User: What is the target, and how does the starting design sit on it?

Expert: The target is an archaeal CRISPR locus-related DNA-binding protein, and the binder is an 89-residue minibinder. All structures and binding effects here are computed, not measured.

User: These are the sequences.

Target: MRKTIMVTLGYTEWPVVSSLVKHGLESGDRIVTIIPSKSDARSAAAIQEIRNFLSKFSPGVSLEVLTVDVTKFEQAVATVLKRLFKEKKEGRNVIVNLSGGMRILILETYTALLLSGSAAVSEIVTEDKQELALPSLSTVSVLSLLKESDLRVLEAAKNSESVVALAKTARLPLATAYRRVVALEKMGLLATVKRDRVRTVSLTALGRVILEVFPEK

Starting design: MSKFKDKKFKSPEALKKRGKEIKKKAEKLFELKNSKNGDKEEIKKLKEELEEDKEFLLAQVERAKHNKKWEGAVSFVMIVILIIQQVLK

In silico complex, binder last:
Amino acid sequence: MRKTIMVTLGYTEWPVVSSLVKHGLESGDRIVTIIPSKSDARSAAAIQEIRNFLSKFSPGVSLEVLTVDVTKFEQAVATVLKRLFKEKKEGRNVIVNLSGGMRILILETYTALLLSGSAAVSEIVTEDKQELALPSLSTVSVLSLLKESDLRVLEAAKNSESVVALAKTARLPLATAYRRVVALEKMGLLATVKRDRVRTVSLTALGRVILEVFPEK
Amino acid sequence: MSKFKDKKFKSPEALKKRGKEIKKKAEKLFELKNSKNGDKEEIKKLKEELEEDKEFLLAQVERAKHNKKWEGAVSFVMIVILIIQQVLK
């Protein structure tokens, strides 16, 4: 079965090589290295060594590089989450290796993994070279909780102060908008505060991630 | 597997040198398998030797993986193990 090995990458190819030894490689498999957009020459050298190996001994295996701006947490999480959704849509077995790279890159990647609801196997090699398999956290995919109109509600919440204004902007009946606001708040995507007879609505950080993954047309 | 645990190398350089020898053997098998005129008897012999070589190198990695002094040699040997895995397929 075709698999994808996603690896957060620092300055050495060791975590990638270790994962490949453990899981093996077959034609049609894919390696995705995840790196910061401001990469170091050592990371590029590590990637090149993996490319050289693949071209000689496993030409049917592809290597892709996924870059993220680690300083923009929500955008970085959204980028990885989009990739996880792509891999799931293609029916691939996904292994996520979190052994290398900046700590923030690892956190962003793991956050995306949790949000995906993916059954992907995750693993890490500790600094003392102990291999740990992280348990599969069967979570509900954020996708399975959203209704189509929810994206319009989230988009409207960027600039809306009240549920009434939000309903108008999202082109929804007020009662429907209210129900969706309550549901989205319960999911952690929106926050509401009632002050001085006005209930204001705003996006949470998680809500902003979802909009980044699924931008309104 | 356990019969390789007691074999010791004096230095990371010695382990790396042994790894280079095994790498050449793996590359030879790779070329024989991809040639039209590859000697089937030699291919079989190299496969058997490389299966044992892989087990040997894995044991050396387990012995040395926690020692920072050996980090470079261990990393190199892991690449050799990966090559053997692909060549034996």

Which parts meet?

Expert: The binder's third helix lies across the target's helical residues Trp14, Val17, Leu20, Val21, Phe53 and Phe57. Around this hydrophobic patch, the binder's Glu27 and Lys89 form salt bridges with the target's Lys56 and Glu26, respectively. The starting design is our first reference, and each mutation is made in the best binder so far.

User: What does S75N do? Ser75 only grazes the target's Trp14.

Expert: Predicted affinity is essentially unchanged. Asn75 lies against Trp14 and hydrogen-bonds to it, but that bond may merely replace one with water.

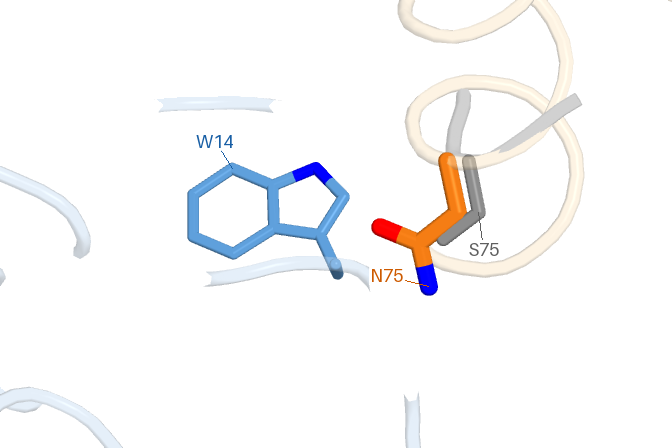
S75N beside the target's Trp14, with the old side chain gray, the new one orange and target residues blue. Throughout, dashed lines are the polar contacts of just the one model drawn; only those that persist from model to model count as bonds in the text.

User: Lys89 pairs with the target's Glu26 and hydrogen-bonds to the Leu25 backbone. What about K89M?

Expert: Binding is predicted to stay level. Methionine gives up both interactions and just brushes those residues, suggesting that these polar links at the binder's tip contribute little.

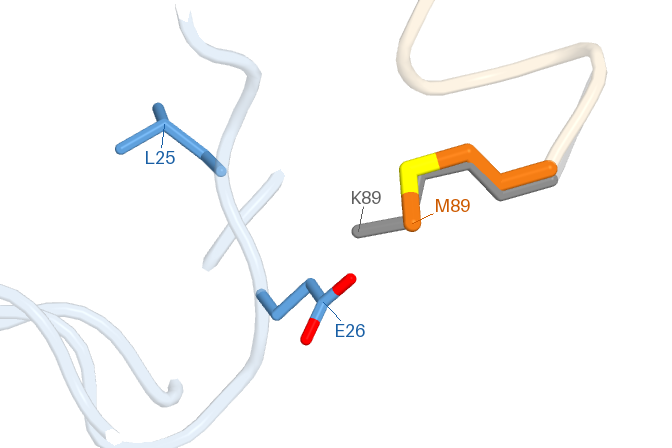
K89M with the target's Leu25 and Glu26.

User: Leu82 nestles among the target's Val17, Leu20, Val21 and Phe53. How does L82Y fare?

Expert: Predicted affinity falls sharply, and the binder can no longer be placed reliably. A bulky ring with a polar hydroxyl probably fits this hydrophobic pocket poorly.

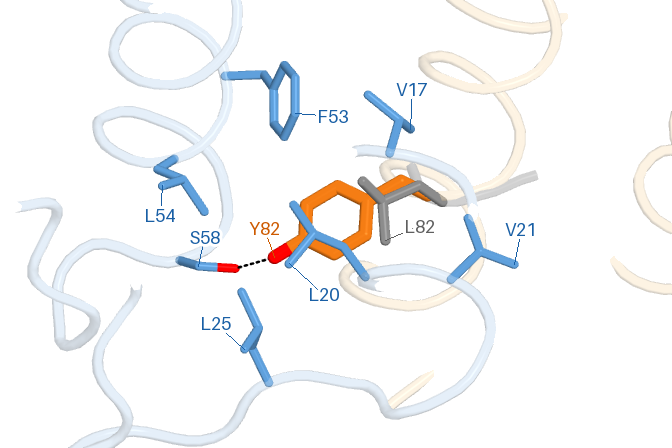
L82Y among the target's Val17, Leu20, Val21 and Phe53.

User: And S75M, replacing the serine that skims the target's Trp14?

Expert: It makes little predicted difference. Met75 rests against the target's Glu13 and Trp14, and the binder's Gln86 picks up the target's Phe57, apparently to little benefit.

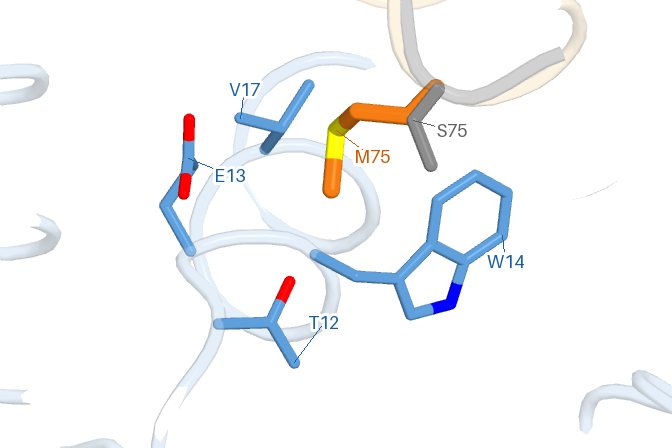
S75M near the target's Glu13, Trp14 and Val17.

User: Val74 leans on the target's Trp14. What happens with V74I?

Expert: Predicted affinity holds steady. Although larger, isoleucine makes only faint contact with Trp14, so close packing here seems dispensable.

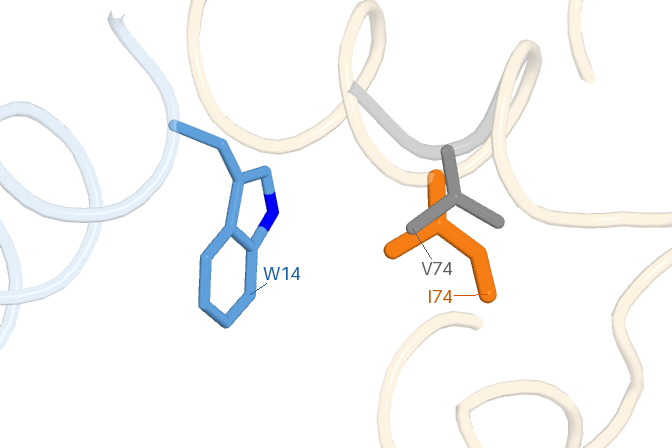
V74I beside the target's Trp14.

User: What about I79M? Ile79 touches the target's Val17.

Expert: This mutation is predicted to boost binding, and the design becomes the reference. Met79 contacts the target's Phe53 instead. Its longer, unbranched chain probably reaches the ring more easily, and methionine's sulfur sits well against aromatics.

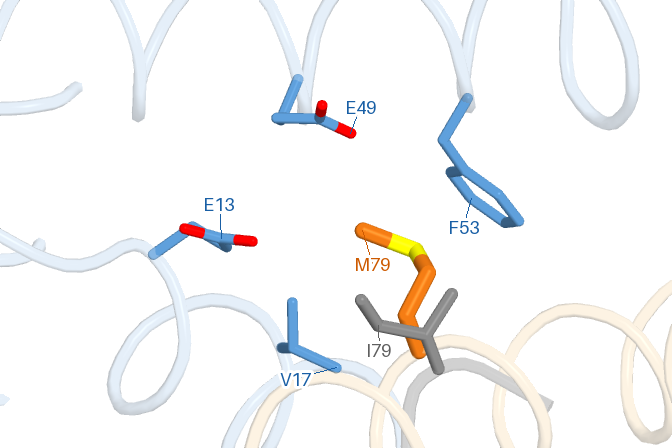
I79M with the target's Val17, Glu49 and Phe53.

User: In this reference, Met78 covers the target's Ser18 and Val21. How does M78L compare?

Expert: The two have similar predicted affinity, so Met78 stays. Leucine keeps Ser18 and exchanges Val21 for the target's Trp14 and Val17, likely an even trade of hydrophobic surface.

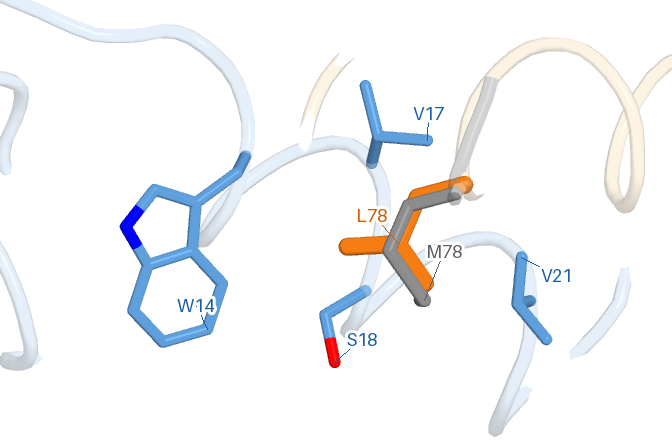
M78L with the target's Trp14, Val17, Ser18 and Val21.

User: What does L82I do in the pocket formed by the target's Val17, Leu20, Val21 and Phe53?

Expert: It is predicted to diminish binding greatly. Isoleucine touches the same residues, but the binder's Gln85 loses its hydrogen bond to the target's Val21 backbone, and Gln86 loses the target's Phe53. Branching nearer the backbone may shift how the helix sits.

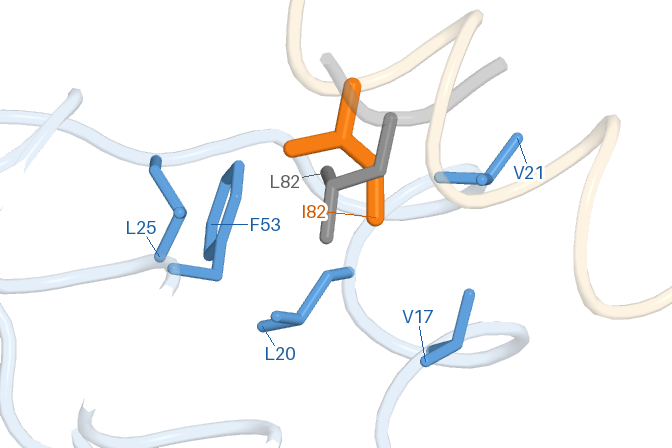
L82I among the target's Val17, Leu20, Val21 and Phe53.

User: Val87 rests on the target's Phe57. What comes of V87Y?

Expert: Predicted affinity falls steeply. The modelled arrangement is too uncertain to read contacts from, though tyrosine may simply be too large here.

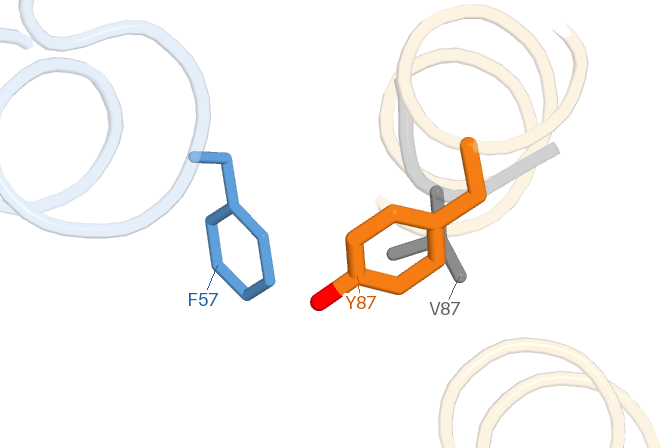
V87Y beside the target's Phe57.

User: Phe30, on the binder's first helix, meets the target's Lys56 and Phe57. And with F30L?

Expert: Modelled binding hardly moves. Leucine retains both contacts, so an aromatic ring appears unnecessary.

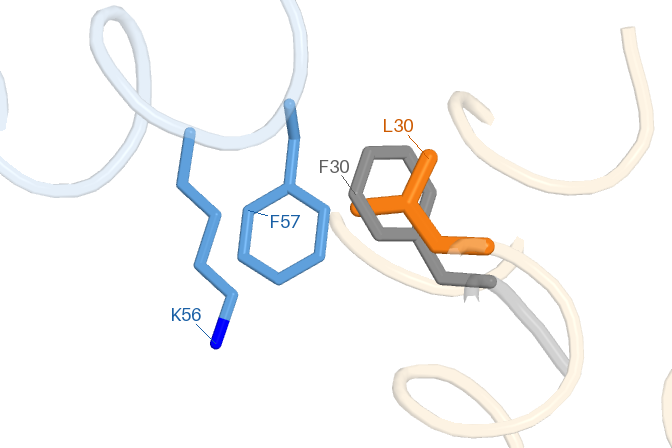
F30L with the target's Lys56 and Phe57.

User: How about I81V, where Ile81 touches the target's Val21?

Expert: The predicted effect is negligible. Valine still reaches Val21, so isoleucine's extra carbon probably adds little.

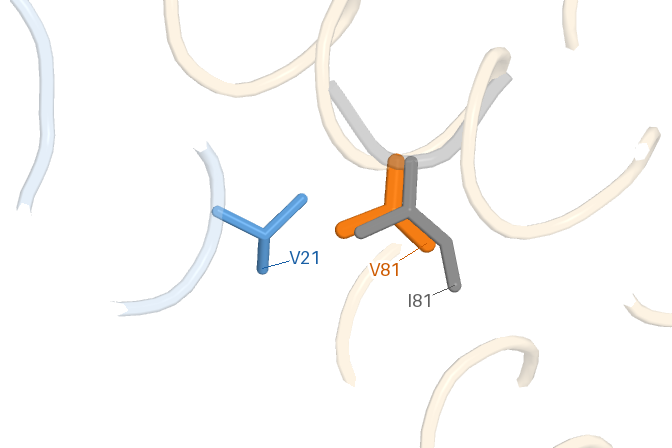
I81V beside the target's Val21.

User: Ser75 now lightly touches the target's Glu13 and Trp14. What does S75E do?

Expert: Predicted affinity stays about where it is. Glu75 lies against Trp14 and forms a salt bridge with the target's Lys129. The cost of stripping water from the charges may cancel the gain.

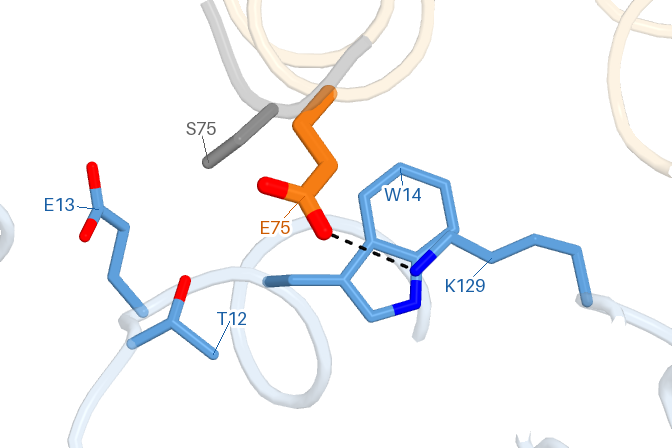
S75E with the target's Glu13, Trp14 and Lys129.

User: Gln86 contacts the target's Phe53 and hydrogen-bonds to Ser58. What about Q86H?

Expert: A large fall in affinity is predicted. Histidine touches the target's Phe57 and Ser58 and bonds to the Phe57 backbone, but loses both original interactions. Elsewhere, the binder's Ser75 bonds to the target's Glu13, and Met79 meets the target's Glu49. These gains apparently cannot replace glutamine's fit.

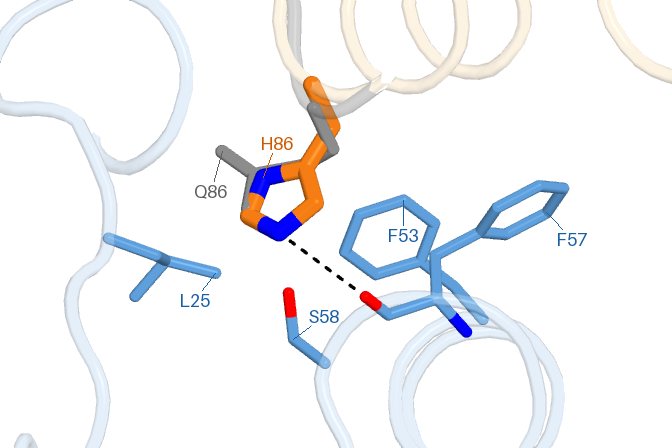
Q86H with the target's Phe53, Phe57 and Ser58.

User: And S75F, given serine's slight contact with the target's Glu13 and Trp14?

Expert: Predicted affinity rises, making this design the reference, with Met79 retained. Phe75 spans the target's Glu13, Trp14, Val17, Ala46 and Glu49. The binder's Lys65 also gains contact with Trp14, and Met78 and Met79 with Val17. The broad ring probably fills a space that the other side chains leave partly open.

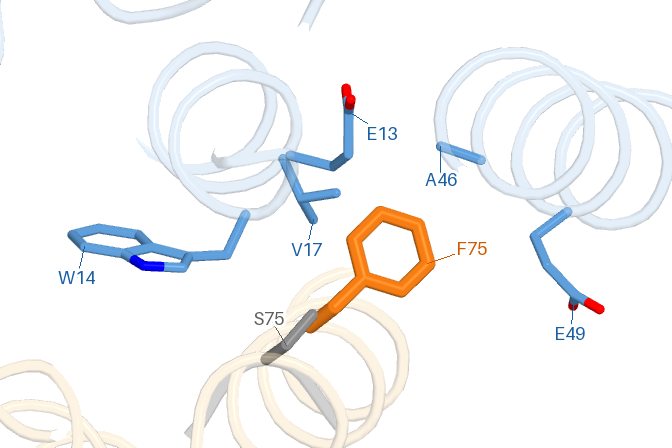
S75F among the target's Glu13, Trp14, Val17, Ala46 and Glu49.

User: Leu82 still sits against the target's Val17, Leu20, Val21 and Phe53. How does L82F fare?

Expert: It is predicted to diminish binding severely. The ring trades Val17 for the target's Leu25, while the binder's Phe75 loses the target's Glu49 and Lys65 loses a hydrogen bond to the target's Lys129 backbone. Taken with tyrosine and isoleucine, this suggests the pocket needs leucine's shape as well as its hydrophobicity.

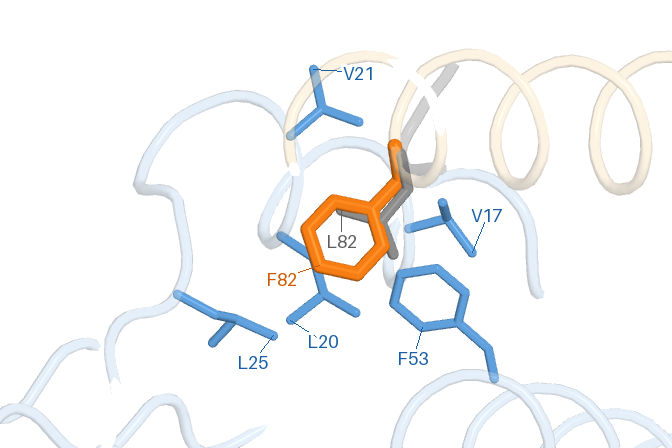
L82F among the target's Val17, Leu20, Val21, Leu25 and Phe53.

User: What about F75M? Phe75 touches the target's Glu13, Trp14, Val17, Ala46 and Glu49.

Expert: Predicted affinity falls. Methionine keeps the first three but misses Ala46 and Glu49. The binder's Lys65 loses the target's Trp14, and Met79 loses the target's Val17 and Ile50. As with S75M, a slender chain seems unable to do the ring's job.

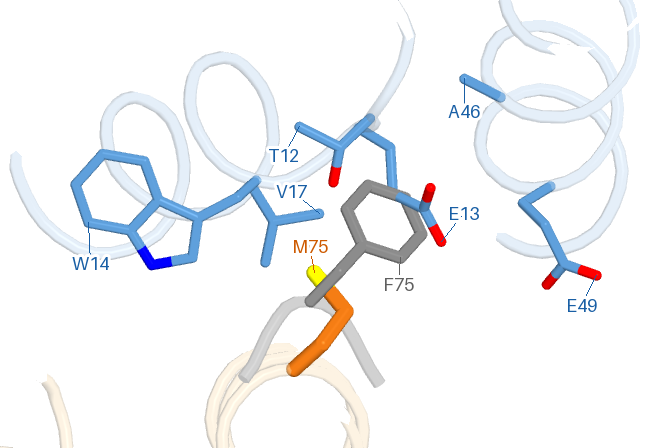
F75M with the target's Glu13, Trp14, Val17, Ala46 and Glu49.

User: Glu71 lies against the target's Trp14. What does E71Q change?

Expert: Binding is expected to remain much the same. Glutamine hydrogen-bonds to Trp14, and the negative charge seems to matter little.

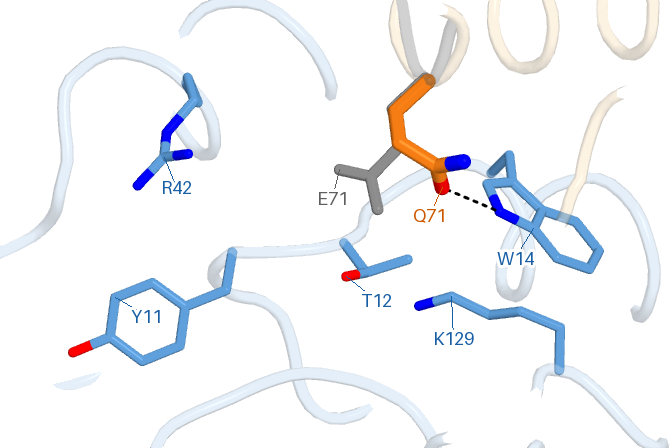
E71Q near the target's Trp14, Arg42 and Lys129.

User: And Q86L, at the glutamine that meets the target's Phe53 and bonds to Ser58?

Expert: It is predicted to diminish binding, though less than Q86H. Leucine keeps Phe53 but cannot bond to Ser58. The binder's Phe30 also loses the target's Lys56, and Val87 loses the target's Phe57. Both replacements lack the Ser58 bond, which may help seat this end of the helix.

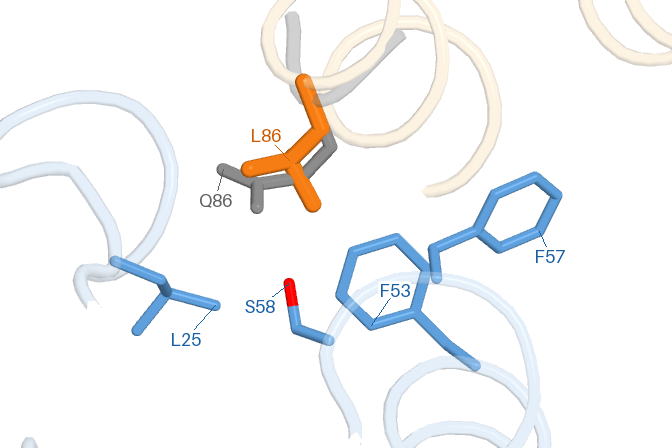
Q86L with the target's Phe53, Phe57 and Ser58.

User: Which design is best overall?

Expert: The one carrying S75F/I79M, whose predicted affinity is far above the starting design's and whose interface is modelled with confidence.

Final design: MSKFKDKKFKSPEALKKRGKEIKKKAEKLFELKNSKNGDKEEIKKLKEELEEDKEFLLAQVERAKHNKKWEGAVFFVMMVILIIQQVLK

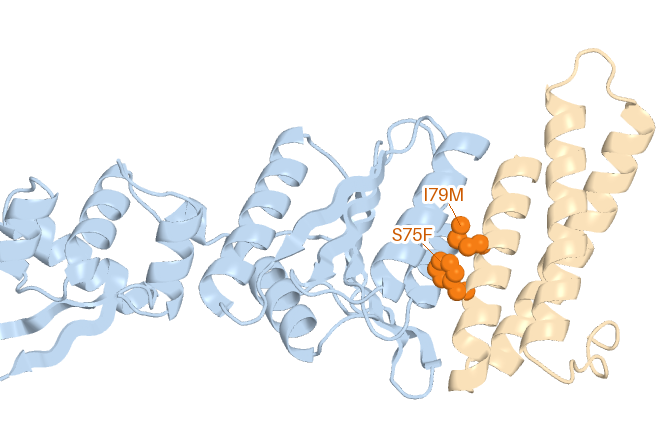
The final complex, with the target pale blue, the binder pale orange and the mutated side chains as orange spheres.

User: What does this target want from a binder?

Expert: The predictions favor a helix with closely fitted hydrophobic side chains. They prefer Leu82 in the pocket of the target's Val17, Leu20, Val21 and Phe53; Phe75 bridging from the target's Trp14 to Ala46 and Glu49; and flexible Met79 reaching the target's Val17, Ile50 and Phe53. Toward the helix's end, they favor Gln86 bonding to the target's Ser58 and compact Val87 against the target's Phe57.

Binder positions 30, 71, 74, 78, 81 and 89 tolerate the replacements tried, and new polar bonds at 71 or 75 bring no clear predicted gain. The predictions argue against aromatic rings or isoleucine at 82, tyrosine at 87, histidine or leucine at 86, and giving up the ring at 75.